The target is a bacterial phage gp6-like head-tail connector protein. Its binding site is a mostly helical surface of aromatic and aliphatic side chains with a few charged ones among them, and the binder is a nanobody.

Target sequence: MIVTLNEAKKYLRVDHDDDDTIIRKFIRAAETLCEGTLRKAVEPVPINKVAALFAVAYLYEHRESADMDELTRMLRYILATEREVAF

Starting nanobody: QVQLQESGGGLVQAGGSLRLSCTTSGFTLRILLDSWFRQAPGEEREFVGAILAATGYADYADSVKGRFTISRDNAKNTFYLQMNSLKTEDTAVYYCARLLKDSRGRVAQVWGQGTQVTVSS

Here is the predicted structure of the unmutated complex.
């Protein structure tokens, strides 16, 4: 995992523990989406961390109303220079 | 449509400072993320830094962390890259990019055309 719970909570400005379980779920979802976009393992480099935090914030804000196709498109743009070219 | 233009590039001595600007022209759209990239001759384009519009969280490539800072001026539709303690290896064409959402909910990333930064020893 490239984003810790504490990093995500600091970014989201969450100062309580009530959402720890769902935030951990969003971190895992964010990493999975980034991995799919990169077509390789998510290395702990700054642009990947920015992309993962963007995804966590999106999921935290939208919860059940999240548009996963939209999020995936946004991650594709953010990660464009890091994507592995597939033939 | 929406266009980005970098400015503020030029020649600077090592140890010096420079501030790049990225100004958006055309319609004002919802900004999701602002970023800077650079490309030296014969090299691949490299991530420099980004700032998330919603919270102001920013992060930077390890090679520039502590020396470069991104800031925004929403009133001017402009964001900046403040570059301090410049090194010769910072020489590159610098590109700005914005991730935007239009009124129809369509997402697009727009790039500037680049500005040359040259750091002499």
């Amino acid at each position: 995992m490239i984003v810790t719970l504490n990093e995500a909570k600091k970014y989201l400005r969450v100062d309580h523990d009530d959402d720890d379980t769902i935030i951990r779920k969003f971190i895992r979802a964010a990493e999975t989406l980034c991995e799919g976009t990169l077509r390789k393992a998510v290395e702990p480099v700054p642009i990947n961390k920015v992309a993962a935090l963007f995804a966590v914030a999106y999921l935290y804000e939208h919860r059940e109303s999240a548009d996963m196709d939209e999020l995936t498109r946004m991650l594709r743009y953010i990660l464009a220079t890091e994507r592995e070219v597939a033939f | 449509q929406v266009q980005l233009q970098e400015s503020g590039g030029g020649l600077v001595q090592a140890g010096g400072s420079l501030r790049l600007s990225c100004t958006t022209s055309g319609f004002t759209l919802r900004i999701l993320l602002d970023s800077w990239f650079r490309q030296a001759p014969g090299e691949e384009r490299e991530f420099v830094g980004a700032i998330l519009a919603a919270t102001g969280y920013a992060d930077y490539a390890d090679s520039v962390k502590g020396r470069f800072t991104i800031s925004r001026d929403n009133a001017k539709n402009t964001f900046y890259l403040q570059m301090n303690s410049l090194k010769t290896e910072d020489t590159a064409v610098y590109y700005c990019a914005r991730l935007l959402k239009d009124s129809r909910g369509r997402v697009a990333q727009v790039w500037g055309q680049g500005t040359q930064v040259t750091v002499s020893s």

All structures and binding effects here are computed, not measured in a laboratory. Residues are numbered sequentially along each chain, without an antibody numbering scheme. Each variant makes one substitution in the parent, the best nanobody so far.

## Isoleucine at 109

What does isoleucine in place of Gln109 do in CDR3? It is predicted to be harmful. The glutamine rests against target Tyr77, and with isoleucine the model cannot place the nanobody reliably.

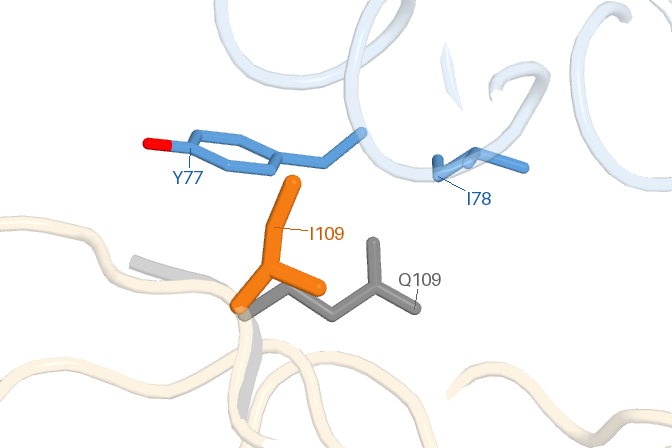
Isoleucine (orange) in place of Gln109 (gray), laid onto the parent's pose, with target Tyr77 and Ile78 (blue). Throughout, dashed lines are the polar contacts of just the one model drawn; only those that persist from model to model count as bonds in the text.

## Valine at 109

How does the smaller valine fare in place of Gln109? It comes out behind in the prediction, again with an uncertain pose. Both replacements are nonpolar and branch near the backbone, so glutamine's flexibility or polarity may matter beside target Tyr77.

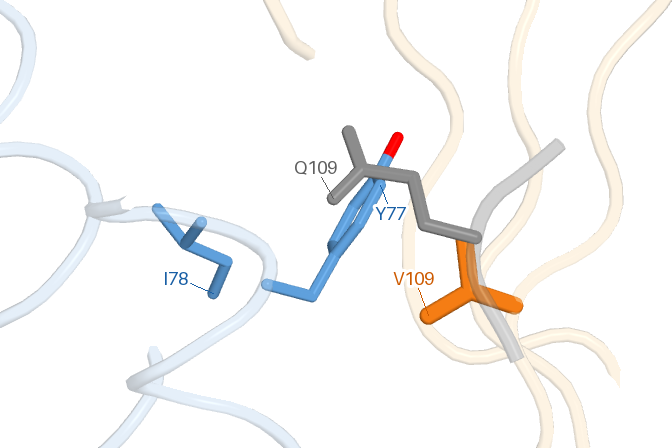
Valine in place of Gln109, with target Tyr77 and Ile78.

## Isoleucine at 52

Does isoleucine in place of Leu52, a change of shape in CDR2, matter? The variant is predicted to bind more tightly. Leucine touches target Tyr11 and Phe54, whereas isoleucine meets Val50, Leu53 and Phe54, apparently fitting that hydrophobic helix face better. Elsewhere, binder Arg30 gains a salt bridge to target Glu61, and binder Ala50 and Leu99 reach target Val50 and Phe54, respectively. This variant becomes the parent.

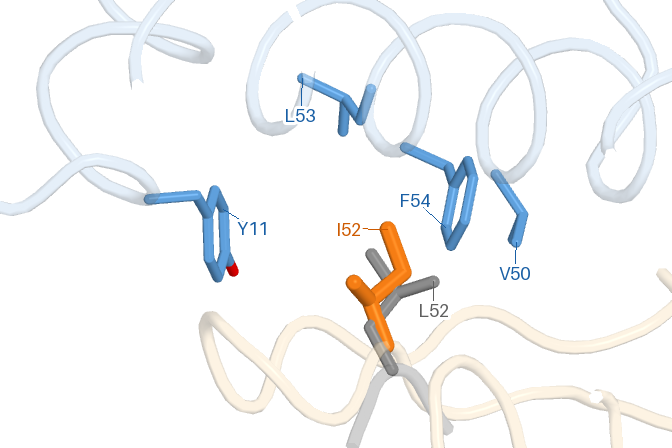
Isoleucine in place of Leu52, with target Tyr11, Val50, Leu53 and Phe54.

## Phenylalanine at 59

What follows from phenylalanine in place of Asp59 in CDR2? The predicted effect is strongly negative. Aspartate lies against target Pro46. A bulky, uncharged ring may not fit there, though the modelled complex is too uncertain to tell.

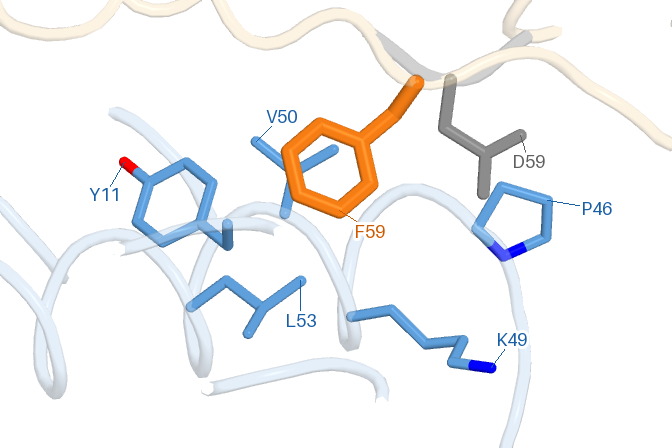
Phenylalanine in place of Asp59, with target Tyr11, Pro46, Lys49, Val50 and Leu53.

## Phenylalanine at 107

And phenylalanine in place of Val107 in CDR3? This variant is much less likely to bind, by the model. Valine nestles against target Glu70, Met74 and Tyr77. With the ring no dependable pose emerges, perhaps because space is limited.

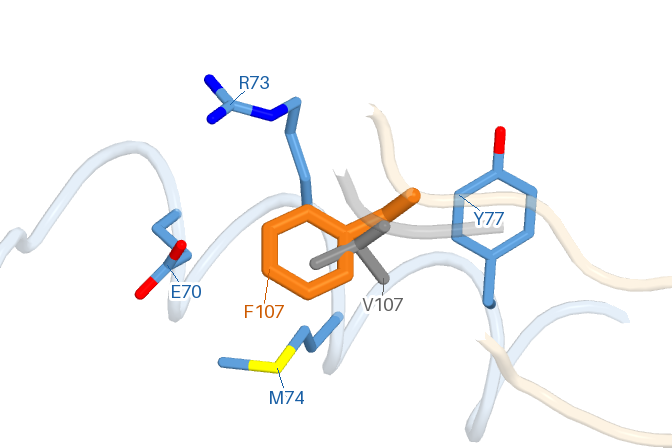
Phenylalanine in place of Val107, with target Glu70, Arg73, Met74 and Tyr77.

## Phenylalanine at 52

How does CDR2 take phenylalanine in place of Ile52? The variant is predicted to bind more weakly. The ring keeps isoleucine's partners and adds target Tyr11, but binder Arg30 loses its salt bridge, and binder Leu33 and Ala50 part from target Phe54 and Val50, respectively. The added bulk seems to cost the surrounding residues their fit.

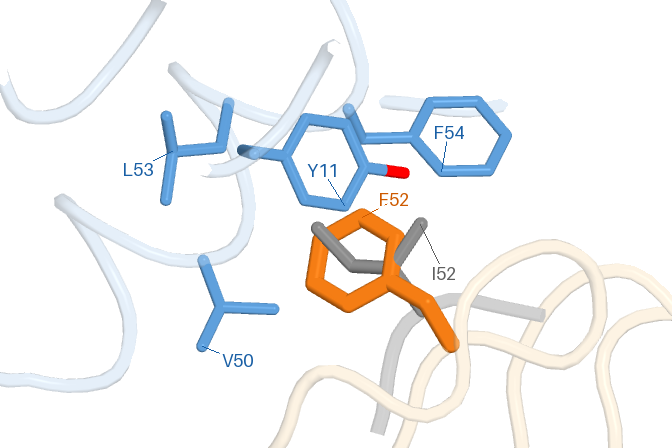
Phenylalanine in place of Ile52, with target Tyr11, Val50, Leu53 and Phe54.

## Tyrosine at 32

What does tyrosine in place of Leu32 do in CDR1? It comes out far ahead in the prediction and is carried forward. Both side chains contact target Phe54 and Met74, but an aromatic ring may pair better with another ring and with methionine's sulfur. Binder Gln109 also gains a hydrogen bond to the backbone of target Tyr77, while binder Leu33 and Leu99 lose contact with target Phe54.

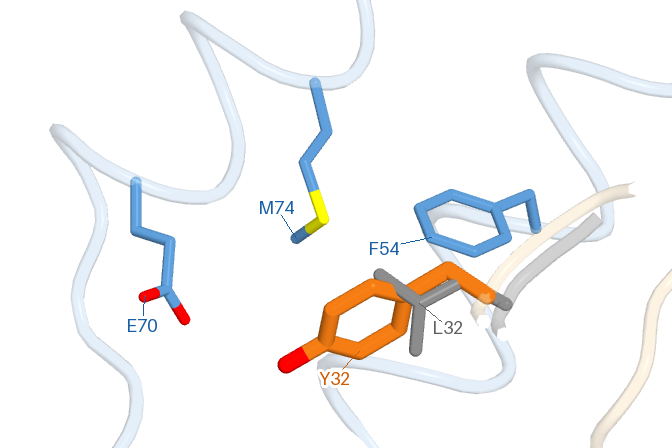
Tyrosine in place of Leu32, with target Phe54, Glu70 and Met74.

## Phenylalanine at 33

What about a ring next door, phenylalanine in place of Leu33? The predicted effect is negative. Leucine touches target Ile78, and phenylalanine adds target Val50 and Phe54, so the contacts alone do not explain the result.

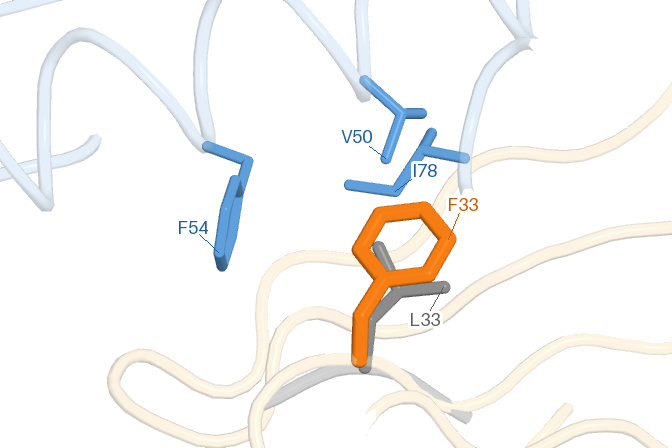
Phenylalanine in place of Leu33, with target Val50, Phe54 and Ile78.

## Tryptophan at 99

Does tryptophan in place of Leu99 suit CDR3? It is predicted to be very harmful. Leucine sits among target Met74, Tyr77 and Ile78. The model finds no convincing arrangement with tryptophan, whose double ring may overfill this patch.

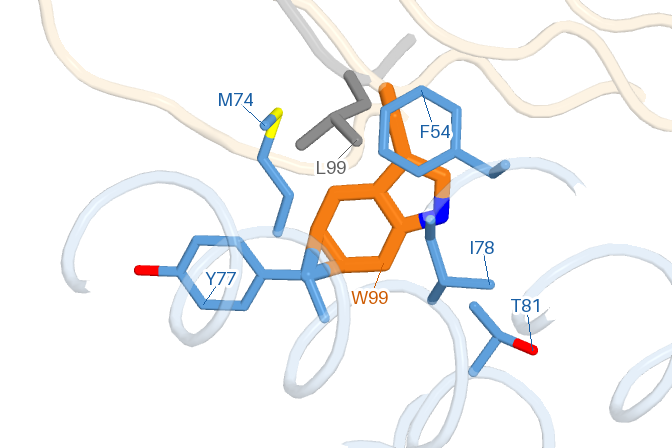
Tryptophan in place of Leu99, with target Phe54, Met74, Tyr77, Ile78 and Thr81.

## Proline at 99

How does proline in place of Leu99 compare with the parent? It falls far behind in the prediction. Proline loses target Met74 and only grazes Tyr77 and Ile78. It probably lacks leucine's reach, and may also constrain the backbone unfavorably.

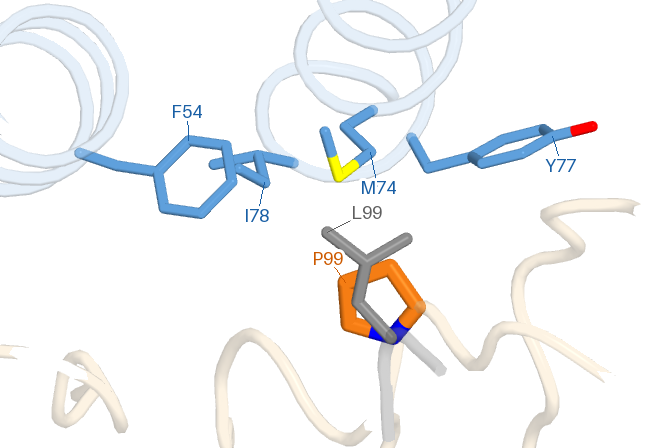
Proline in place of Leu99, with target Phe54, Met74, Tyr77 and Ile78.

## Valine at 52

What happens with valine in place of Ile52, one carbon smaller? The variant is predicted to bind much more weakly. Valine touches target Tyr11 instead of Val50, Leu53 and Phe54, suggesting that it falls short of that helix. Binder Thr55 also loses target Tyr11, and binder Tyr57 loses target Val50.

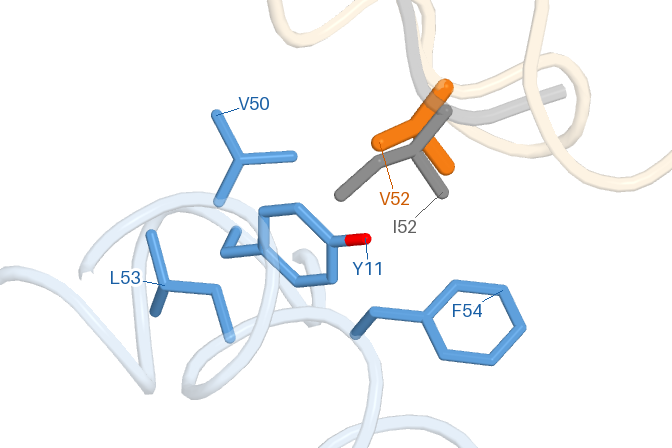
Valine in place of Ile52, with target Tyr11, Val50, Leu53 and Phe54.

## Glutamate at 33

What does a charge do in CDR1, with glutamate in place of Leu33? Binding is far less likely, by the model, and the pose is unresolved. Burying a carboxylate where leucine meets the hydrophobic Ile78 of the target is probably costly.

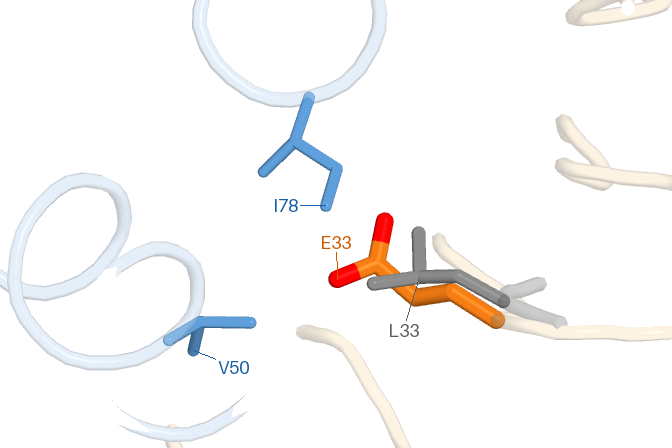
Glutamate in place of Leu33, with target Val50 and Ile78.

## Valine at 33

And valine in place of Leu33, which keeps the position nonpolar? The predicted effect is strongly negative. Valine retains target Ile78 and adds Phe54, which binder Ile31 and Leu99 now touch too, while binder Tyr57 reaches target Lys49. However, binder Tyr32 loses both its partners and binder Gln109 its hydrogen bond. Those losses appear to outweigh the gains.

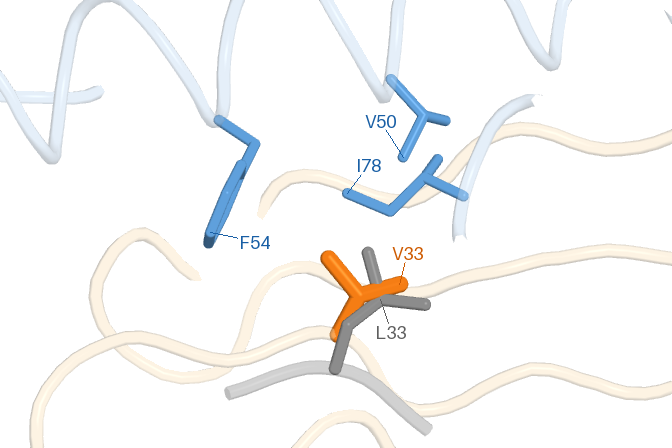
Valine in place of Leu33, with target Val50, Phe54 and Ile78.

## Asparagine at 55

How does asparagine in place of Thr55 fare in CDR2? It is predicted to be harmful. Threonine's packing against target Tyr11 gives way to a hydrogen bond with that residue's backbone. The bond may not repay the cost of taking a polar amide out of water.

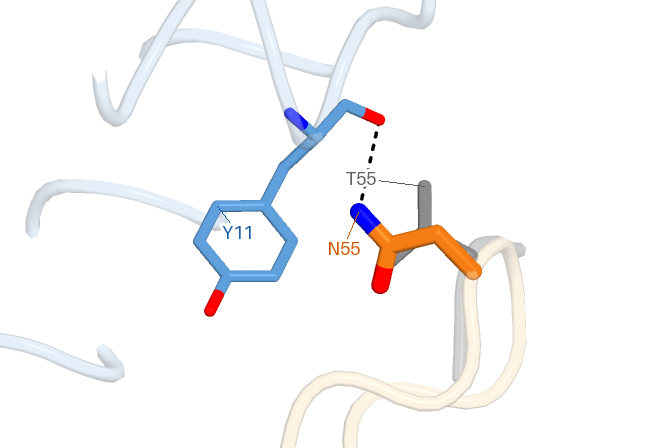
Asparagine in place of Thr55, with target Tyr11.

## Isoleucine at 55

What about isoleucine in place of Thr55? It is predicted to be helpful, and the variant becomes the parent. Isoleucine keeps target Tyr11 and extends to Leu53 and Ala57. It branches like threonine but is longer and wholly nonpolar, which plausibly suits these hydrophobic neighbors.

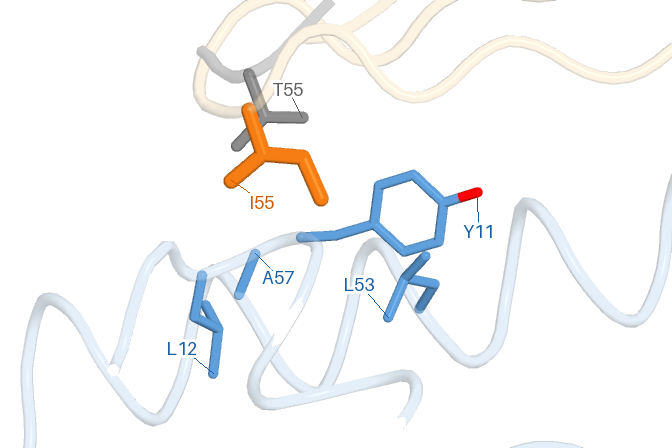
Isoleucine in place of Thr55, with target Tyr11, Leu12, Leu53 and Ala57.

## Tryptophan at 107

What comes of tryptophan in place of Val107? The variant comes out far behind in the prediction. Tryptophan hydrogen-bonds to target Glu70 and touches Arg73 and Met74, but gives up Tyr77. Binder Gln109 loses its hydrogen bond, and binder Ile55 loses target Leu53. As with phenylalanine, the ring seems too bulky here.

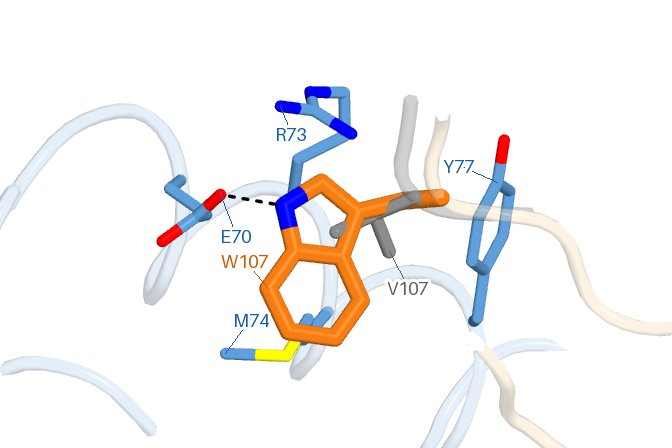
Tryptophan in place of Val107, with target Glu70, Arg73, Met74 and Tyr77.

## Alanine at 52

How does the interface respond to alanine in place of Ile52? Predicted binding is much weaker. Like valine, alanine touches only target Tyr11, probably for lack of reach. Binder Ile55 trades target Leu53 and Ala57 for a backbone hydrogen bond to target Arg13, and target Val50 gains contact with binder Leu33 but loses binder Tyr57.

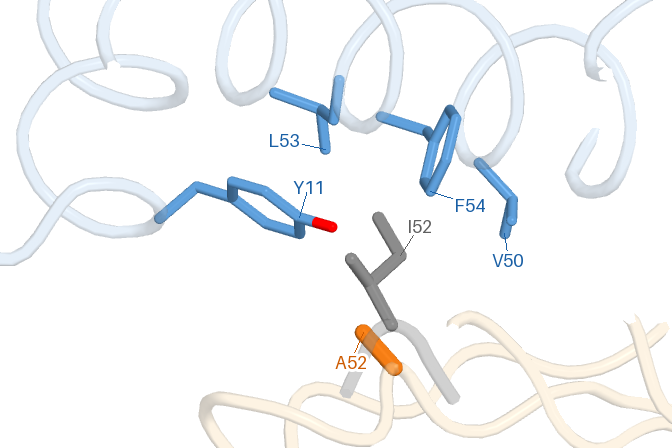
Alanine in place of Ile52, with target Tyr11, Val50, Leu53 and Phe54.

## Leucine at 57

Does leucine in place of Tyr57 suit CDR2? It is predicted to be very harmful. Tyrosine spans target Tyr11, Lys49, Val50 and Leu53, while leucine keeps only Tyr11. Binder Ile55 and Asp59 also lose target Leu53 and Pro46, respectively, so the broad ring may help seat the whole loop.

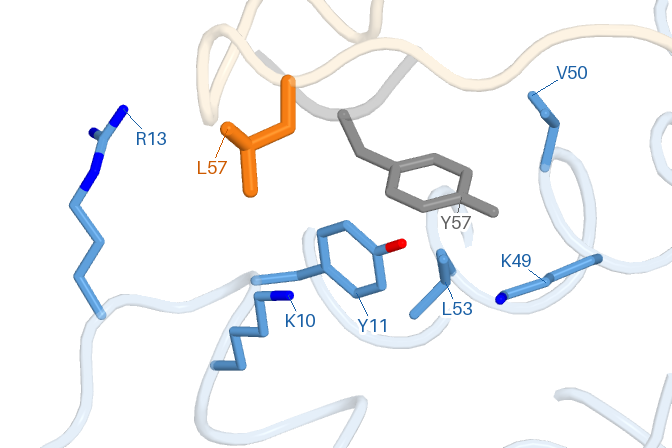
Leucine in place of Tyr57, with target Lys10, Tyr11, Arg13, Lys49, Val50 and Leu53.

## What the predictions favor

The best design has tyrosine in place of Leu32 and isoleucine in place of both Leu52 and Thr55. It comes out far ahead of the start in the prediction.

Final nanobody: QVQLQESGGGLVQAGGSLRLSCTTSGFTLRIYLDSWFRQAPGEEREFVGAIIAAIGYADYADSVKGRFTISRDNAKNTFYLQMNSLKTEDTAVYYCARLLKDSRGRVAQVWGQGTQVTVSS

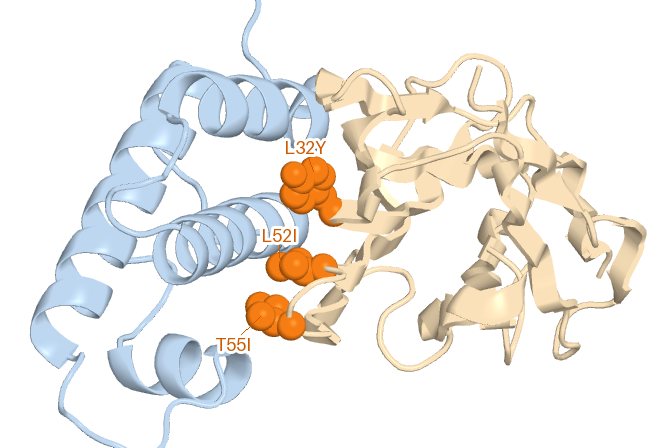
The final complex, with the target pale blue, the binder pale orange and side chains that differ from the start as orange spheres.

The predictions favor closely fitted hydrophobic packing. In CDR2, that means isoleucine at 52 against target Val50, Leu53 and Phe54, a nonpolar isoleucine at 55, and the broad ring of Tyr57. CDR1 does best with aromatic Tyr32 against target Phe54 and Met74, and leucine at 33 against target Ile78. In CDR3, the aliphatic Leu99 and Val107 cover target Met74 and Tyr77, while the binder's polar Gln109 bonds to the target backbone.

Framework Phe37 and Phe47 add packing around target Ile47, and binder Arg30 and Lys101 form salt bridges with target Glu61 and Glu70, though no variant tests these positions.

The model disfavors large rings at binder positions 33, 52, 59, 99 and 107, smaller side chains at 33, 52 and 57, glutamate at 33, asparagine at 55, proline at 99, and branched nonpolar residues at 109. An added contact or hydrogen bond is not enough by itself, so judge each substitution by what also happens to the rest of the interface.